Scientist: The target is a DUF302 domain-containing protein from Planococcaceae.

Target sequence: MNTYIKETTKTRNEAIQAIEISLQQAKFGVLWNFDLSAKLEEKGVQPPAPYTVLEVCKPSIAANVLNESLLAGAFLPCKIVVYEEDEVIKIAMPLPTKLMEGFDNERILTEVKEAEQQLIRCIDQAAD

Starting minibinder sequence: MLSEEEKLELMKKNREKFSKDGQEKLDKFEKKLNNGEEFTREERVTFMFMLRGLLEYLAIFDN

The predicted pose of the binder on its target:
Amino acid sequence: MNTYIKETTKTRNEAIQAIEISLQQAKFGVLWNFDLSAKLEEKGVQPPAPYTVLEVCKPSIAANVLNESLLAGAFLPCKIVVYEEDEVIKIAMPLPTKLMEGFDNERILTEVKEAEQQLIRCIDQAAD
Amino acid sequence: MLSEEEKLELMKKNREKFSKDGQEKLDKFEKKLNNGEEFTREERVTFMFMLRGLLEYLAIFDN
Repeated sequence: MNTYIKETTKTRNEAIQAIEISLQQAKFGVLWNFDLSAKLEEKGVQPPAPYTVLEVCKPSIAANVLNESLLAGAFLPCKIVVYEEDEVIKIAMPLPTKLMEGFDNERILTEVKEAEQQLIRCIDQAAD
Repeated sequence: MLSEEEKLELMKKNREKFSKDGQEKLDKFEKKLNNGEEFTREERVTFMFMLRGLLEYLAIFDN
């Protein structure tokens, strides 16, 4: 499975607020908070659901990954999405270890595995 | 190509599109540039990702 998904009883806005708090406590920066569904509607494209994208980064980890491979930057920063599906709010993240396994580089995998484990805990905390 | 000052100005013109955390980082970047200070490795990475996110946004949504 290439994605971590957690359901929550919170509203989308409450889930976004909660994830931003847990990320800050774990020293991840939330660089970008983007309401994709609202923007698509502005452009006349009907989105399938309310959908927010967060770009999150721990700069030390990102810098270490880029030192190993500049191409790996195509998969950075990490993304967390908060969306509604079947009247349930979901918090989901593509797994960095799965995104980057194709580089066959143990230093990259070590760096992103630590971040991934921390991010999963942040998502679990936000969803509760 | 754009200088770091020009890149920062572009991001500042679009300040409201960044998260609250991102806006605070813009203020810190501006202070460093005004003081003639070099960005650390971590700051250059953050600056790069913020700029790339903005450029992707502008390419998709402001045309």

All structures and outcomes here are computer predictions, untested by experiment.

The first mutant changes the binder by Glu9Lys, Thr46Val and Asp62Glu. How is it predicted to bind compared with the start?

Colleague: The start has no reliable pose, so its contacts are unknown. The mutant is predicted to bind more tightly, and becomes the best design so far. Val46, in the third helix, rests against target Leu31 and Pro59, Glu62 forms a salt bridge with target Lys39, and Lys9 makes no lasting contact. Replacing a hydroxyl with a methyl plausibly suits that nonpolar patch, though the swaps share the credit.

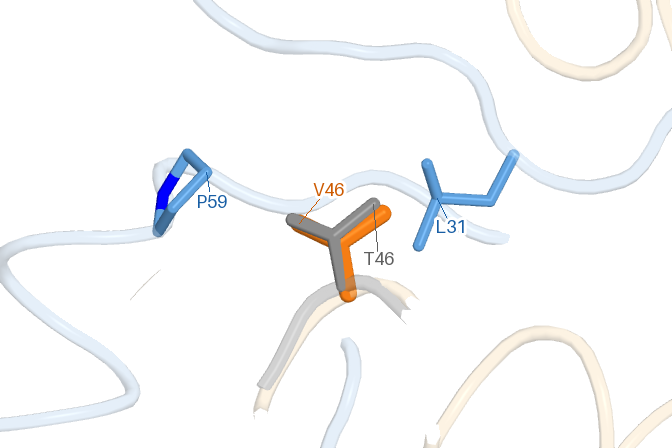
Thr46Val beside target Leu31 and Pro59, with the old side chain gray, the new one orange and target residues blue. The close-ups each come from a single predicted structure, whose polar contacts are dashed; the text counts only contacts that most of the models share.

Scientist: Do Glu4Lys, Lys20Pro and Val46Phe reduce the computed affinity?

Colleague: Of the old residues, only Val46 contacts the target, at Leu31 and Pro59. Yes, predicted affinity falls, and no dependable pose emerges. Phenylalanine may be too bulky there, or proline may disturb the second helix.

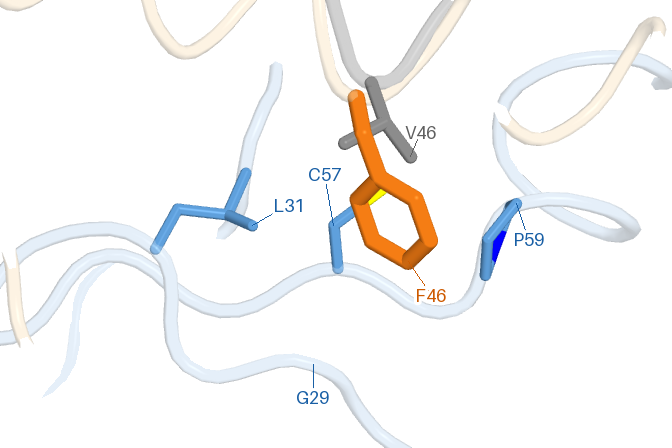
Val46Phe with target Gly29, Leu31, Cys57 and Pro59.

Scientist: Gly53, in the third helix, just grazes target Trp32. Is the target expected to be held less tightly after Gly53Ile?

Colleague: No, far more tightly in the prediction, so we keep it. Ile53 packs against target Trp32 and Glu55. It probably fills space that glycine leaves empty, and may steady the helix. The gain comes despite losing the Glu62 salt bridge and Val46's contact with target Leu31.

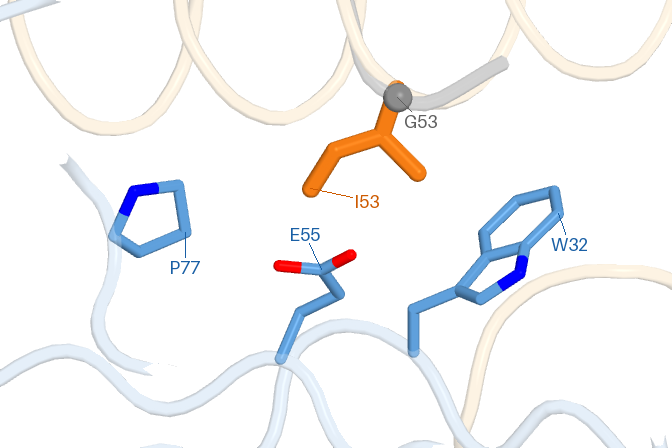
Gly53Ile with target Trp32, Glu55 and Pro77.

Scientist: Do Arg15Ser, Leu51Phe and Glu56Gly together raise the modelled affinity?

Colleague: None of those positions has a stable contact with the target. No, predicted affinity is about unchanged, and the swaps aren't kept. The new residues also stay out of contact, which probably explains the tolerance, although binder Leu54 loses touch with target Trp32.

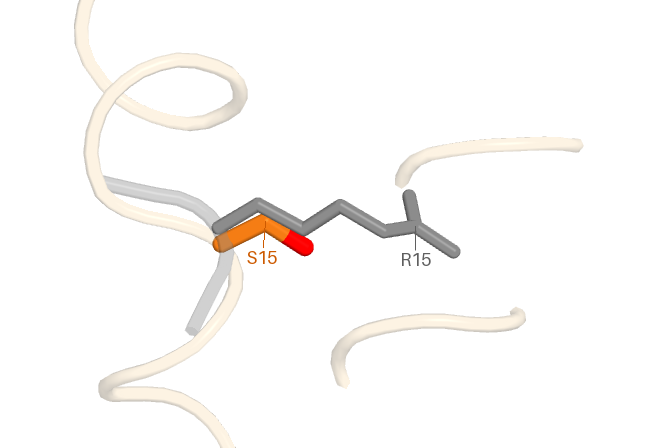
Arg15Ser, with no target residue near enough to draw.

Scientist: Should I worry about Ser19Ala?

Colleague: This loop serine hydrogen-bonds to the backbone of target Val30 and Leu31, pairs its own backbone with Leu31, and leans on target Trp32. Yes, binding is predicted to worsen sharply, with no convincing pose. Alanine removes only the hydroxyl, suggesting that its hydrogen bonds anchor the loop to the target strand.

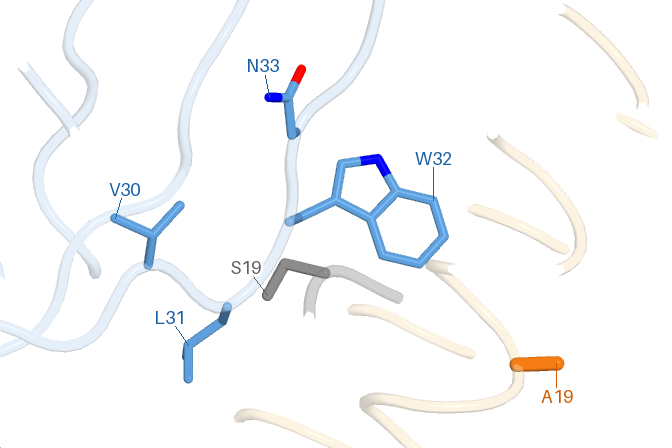
Ser19Ala overlaid on the earlier design's pose, with target Val30, Leu31, Trp32 and Asn33.

Scientist: Arg52, in the third helix, hydrogen-bonds to the backbone of target Gly73 and Leu76. Which way does computed binding move with Arg52Ile?

Colleague: Downward, in the prediction. Ile52 finds no lasting partner, though Val46 regains target Leu31. Arginine's reach and hydrogen-bond donors likely suit those backbone carbonyls, and isoleucine offers neither.

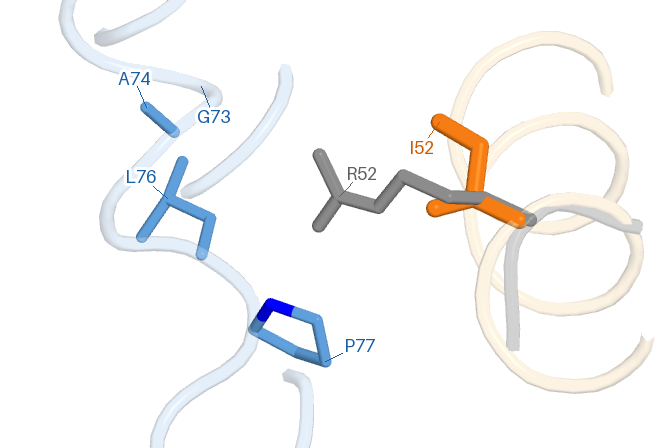
Arg52Ile with target Gly73, Ala74, Leu76 and Pro77.

Scientist: How does Phe49Trp compare with the best design so far?

Colleague: Phe49, also in the third helix, nestles among target Cys57, Ala62, Leu66, Leu76 and Pro77. The mutant is predicted to bind far more weakly and has no trustworthy pose. That hydrophobic pocket may fit a phenyl ring too closely to accept the larger indole.

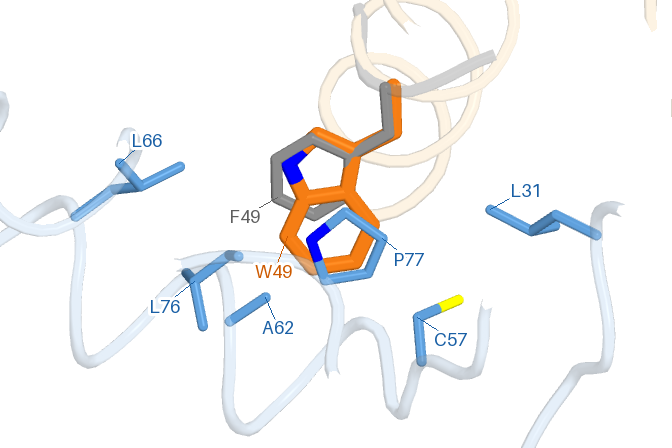
Phe49Trp with target Leu31, Cys57, Ala62, Leu66, Leu76 and Pro77.

Scientist: Are Val45Tyr, Phe49Ile and Leu54Ile expected to lower affinity?

Colleague: Val45 lies against target Ala63 and Leu66, Phe49 fills its pocket, and Leu54 touches target Trp32. Yes, predicted affinity drops steeply. Tyr45 and Ile54 retain their positions' contacts, Tyr45 adds a hydrogen bond to target Asn67, and binder Met48 and Ile53 gain packing. But Ile49 reaches only target Pro77. An underfilled pocket is the likely cost, though that swap isn't isolated.

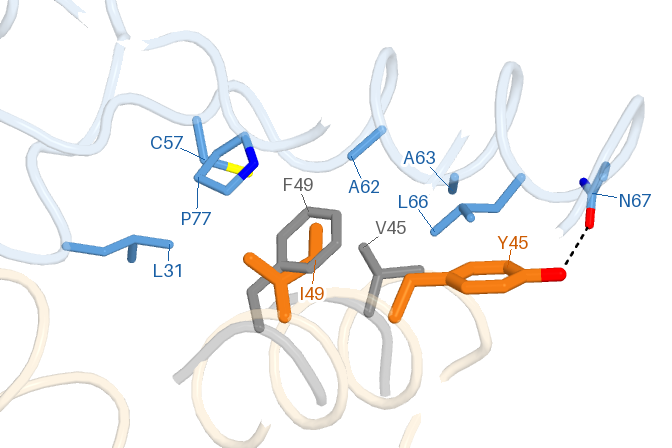
Phe49Ile and Val45Tyr with target Cys57, Ala62, Ala63, Leu66, Asn67 and Pro77.

Scientist: Is the target predicted to be bound less tightly after Glu42His, Val46Ile and Leu54Glu?

Colleague: Glu42 sits against target Pro59 and Ser60, Val46 against Pro59, and Leu54 against Trp32. Yes, much less tightly by prediction, with no reliable pose. Placing a charge against the tryptophan could be costly, but either of the other swaps may contribute.

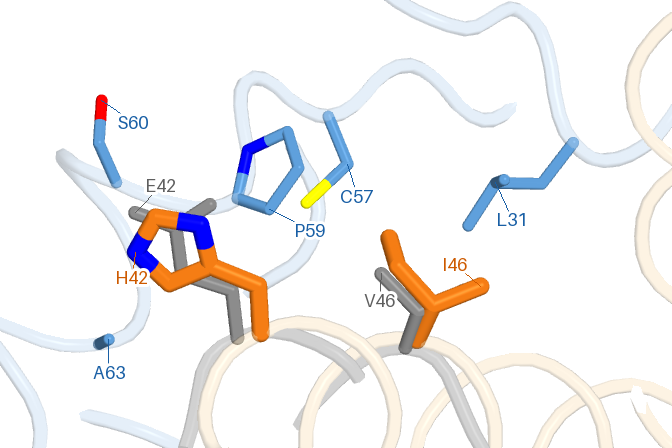
Glu42His and Val46Ile with target Leu31, Cys57, Pro59, Ser60 and Ala63.

Scientist: Ser19 bonds to the target backbone at Val30 and Leu31. Is Ser19Ile a gain in modelled affinity?

Colleague: No, it is a large predicted loss, and the pose becomes uncertain. Both a small and a large nonpolar replacement now do badly, which points to the missing hydroxyl more than to size.

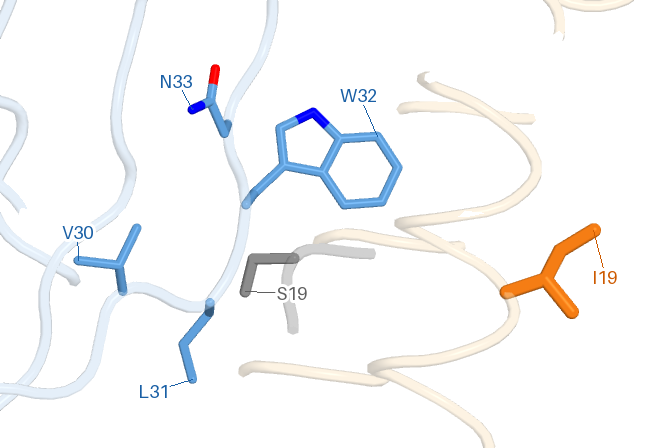
Ser19Ile overlaid on the earlier design's pose, with target Val30, Leu31, Trp32 and Asn33.

Scientist: Are Phe18Asn, Ser19Asp and Phe49Ile cause for concern?

Colleague: Phe18 rests on target Trp32, Ser19 holds the strand, and Phe49 occupies the pocket. Yes, binding is expected to be far worse, and no clear pose forms. Aspartate is polar but normally can't donate hydrogen bonds as serine does. With two aromatic rings also removed, the causes can't be separated.

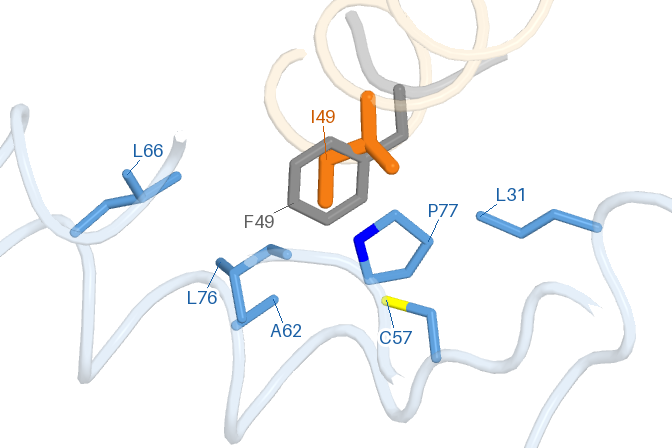
Phe49Ile with target Leu31, Cys57, Ala62, Leu66, Leu76 and Pro77.

Scientist: Where is binding expected to go with Phe18Tyr, Asp21Thr and Lys25Tyr?

Colleague: Phe18 touches target Trp32, while in the second helix Asp21 hydrogen-bonds to target Val30's backbone and Lys25 lies on target Leu31. Predicted binding goes up, making this the best design so far. Tyr18 stays on Trp32, Thr21 only brushes target Gly29, Val30 and Leu31, Tyr25 packs on Leu31, and Val46 regains Leu31 too. A ring may cover that leucine better than lysine does, but no swap is tested alone.

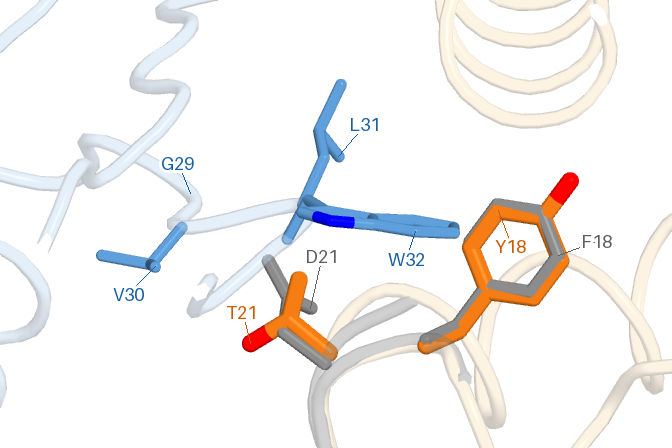
Phe18Tyr and Asp21Thr with target Gly29, Val30, Leu31 and Trp32.

Scientist: How does a mutant with Ser19Ala, Tyr57His and Ile60Ala compare?

Colleague: Ser19 still holds the strand. Tyr57 packs against target Trp32, Phe34 and Lys39 and hydrogen-bonds to that lysine, while Ile60 has no regular partner. Predicted binding is far weaker, without a credible pose. Ser19Ala did that alone earlier, so this says little about the other swaps.

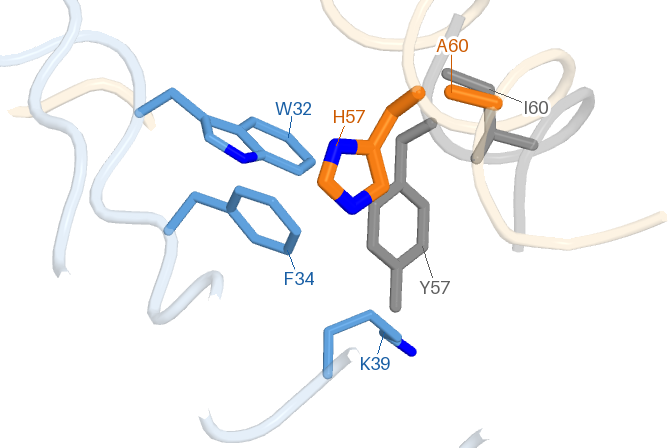
Tyr57His and Ile60Ala with target Trp32, Phe34 and Lys39.

Scientist: Do Lys17Arg, Glu42Arg and Arg52His cost any computed affinity?

Colleague: Lys17 touches target Trp32, Glu42 meets target Pro59 and Ser60, and Arg52 bonds to the target backbone. Yes, predicted affinity falls greatly. Both new arginines keep the packing, but Arg17 sits near the like charge of target Lys39, and His52 loses the backbone bonds. Repulsion and those lost bonds may both matter, and a restored Glu62 salt bridge doesn't compensate.

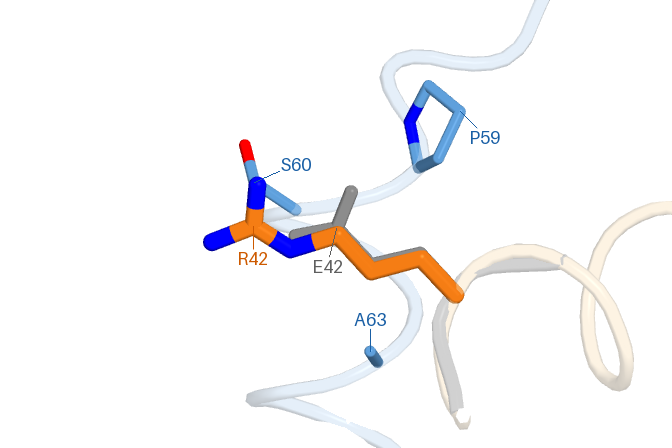
Glu42Arg with target Pro59, Ser60 and Ala63.

Scientist: Will Lys9Glu, Tyr18Phe and Ile60Gln loosen the modelled hold on the target?

Colleague: Of the three, only Tyr18 makes contact, with target Trp32. No, the predicted hold is about equally tight, and the swaps aren't adopted. Phe18 keeps that contact, Glu9 and Gln60 make none, and Phe49 picks up target Leu66. The tyrosine's hydroxyl seems dispensable, hinting that the earlier gain owes more to positions 21 and 25.

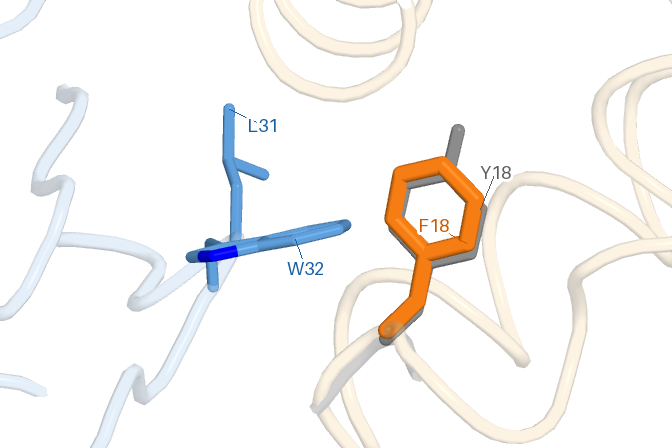
Tyr18Phe with target Leu31 and Trp32.

Scientist: Tyr57 contacts target Trp32, Phe34 and Lys39. Is Tyr57His alone expected to improve affinity?

Colleague: No, predicted affinity is roughly unchanged, so tyrosine stays. His57 still packs on Trp32 and Phe34 but loses Lys39, while binder Phe61 gains target Leu36. A smaller ring apparently suffices, and the hydrogen bond looks optional.

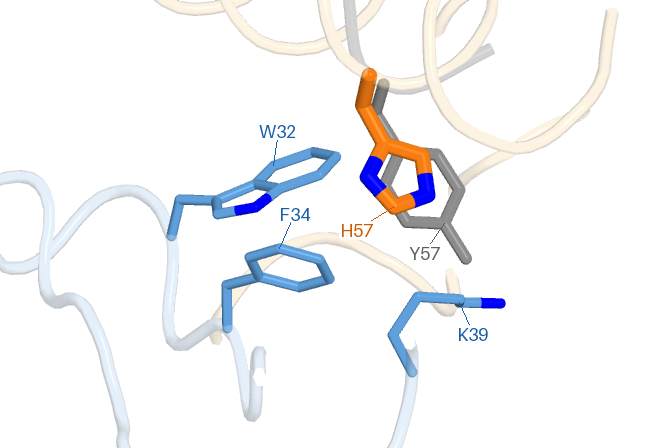
Tyr57His with target Trp32, Phe34 and Lys39.

Scientist: Should I be wary of Tyr18Phe, Phe49Ile and Arg52Val?

Colleague: Those positions meet target Trp32, the pocket, and the backbone of target Gly73 and Leu76, respectively. Yes, binding is predicted to weaken. Phe18 stays on Trp32, but Ile49 touches only target Pro77 and Val52 has no stable contact. Those two losses probably outweigh Ile53's added contact with Pro77 and the returning Glu62 salt bridge.

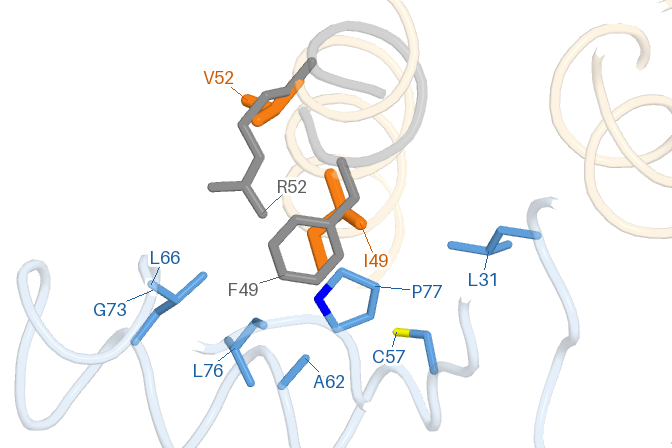
Phe49Ile and Arg52Val with target Cys57, Ala62, Leu66, Gly73, Leu76 and Pro77.

Scientist: In which direction do Ser19Ile, Met48Ile and Ile53Arg move computed binding?

Colleague: Ser19 bonds to the strand, Met48 skims target Leu66, and Ile53 packs on target Trp32 and Glu55. Predicted binding moves far downward, with no dependable pose. Arginine might in principle pair with Glu55, but Ser19Ile was already very damaging alone, so the other swaps can't be judged.

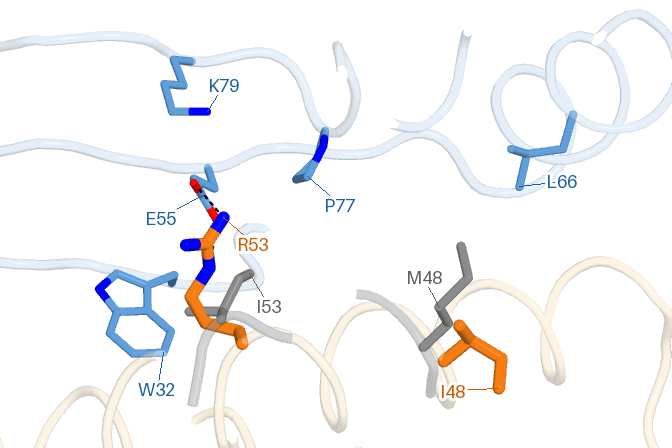
Ile53Arg and Met48Ile with target Trp32, Glu55, Leu66, Pro77 and Lys79.

Scientist: Which design is best overall?

Colleague: The one carrying Glu9Lys, Phe18Tyr, Asp21Thr, Lys25Tyr, Thr46Val, Gly53Ile and Asp62Glu. It has a confidently modelled interface and is predicted to bind far better than the start.

Its sequence is: MLSEEEKLKLMKKNREKYSKTGQEYLDKFEKKLNNGEEFTREERVVFMFMLRILLEYLAIFEN

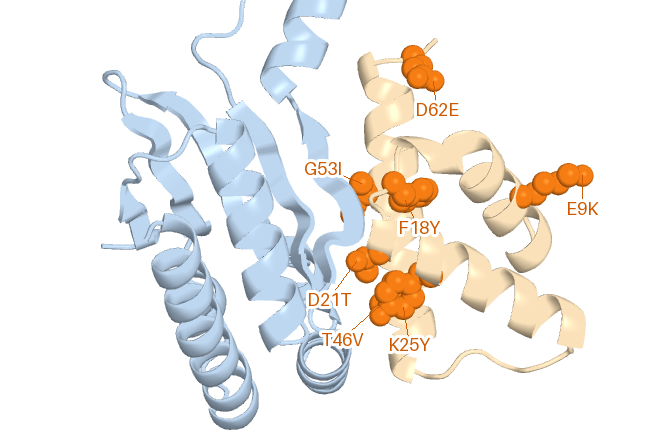
The final complex, with the target pale blue, the binder pale orange and side chains that differ from the start as orange spheres.

Scientist: So what does this target want from a binder?

Colleague: The predictions favor close nonpolar packing, held in place by hydrogen bonds to the target's backbone. The third helix supplies much of the packing: phenylalanine at 49 for the pocket, isoleucine at 53 against target Trp32, and compact valines at 45 and 46. Binder Lys17, Leu54 and rings at 18 and 57 also surround Trp32, while Tyr25 and Met50 cover target Leu31. For the hydrogen bonds, they favor serine at 19, facing target Val30 and Leu31, and arginine at 52, reaching target Gly73 and Leu76.

They argue against replacing either of those two, enlarging the ring at 49 or leaving glycine at 53. Less certainly, since the swaps came in groups, they disfavor isoleucine at 49, a bulky ring at 46 and a charge at 54. The Glu62 salt bridge appears dispensable, and positions without contacts, such as 9, 15 and 60, seem to offer little.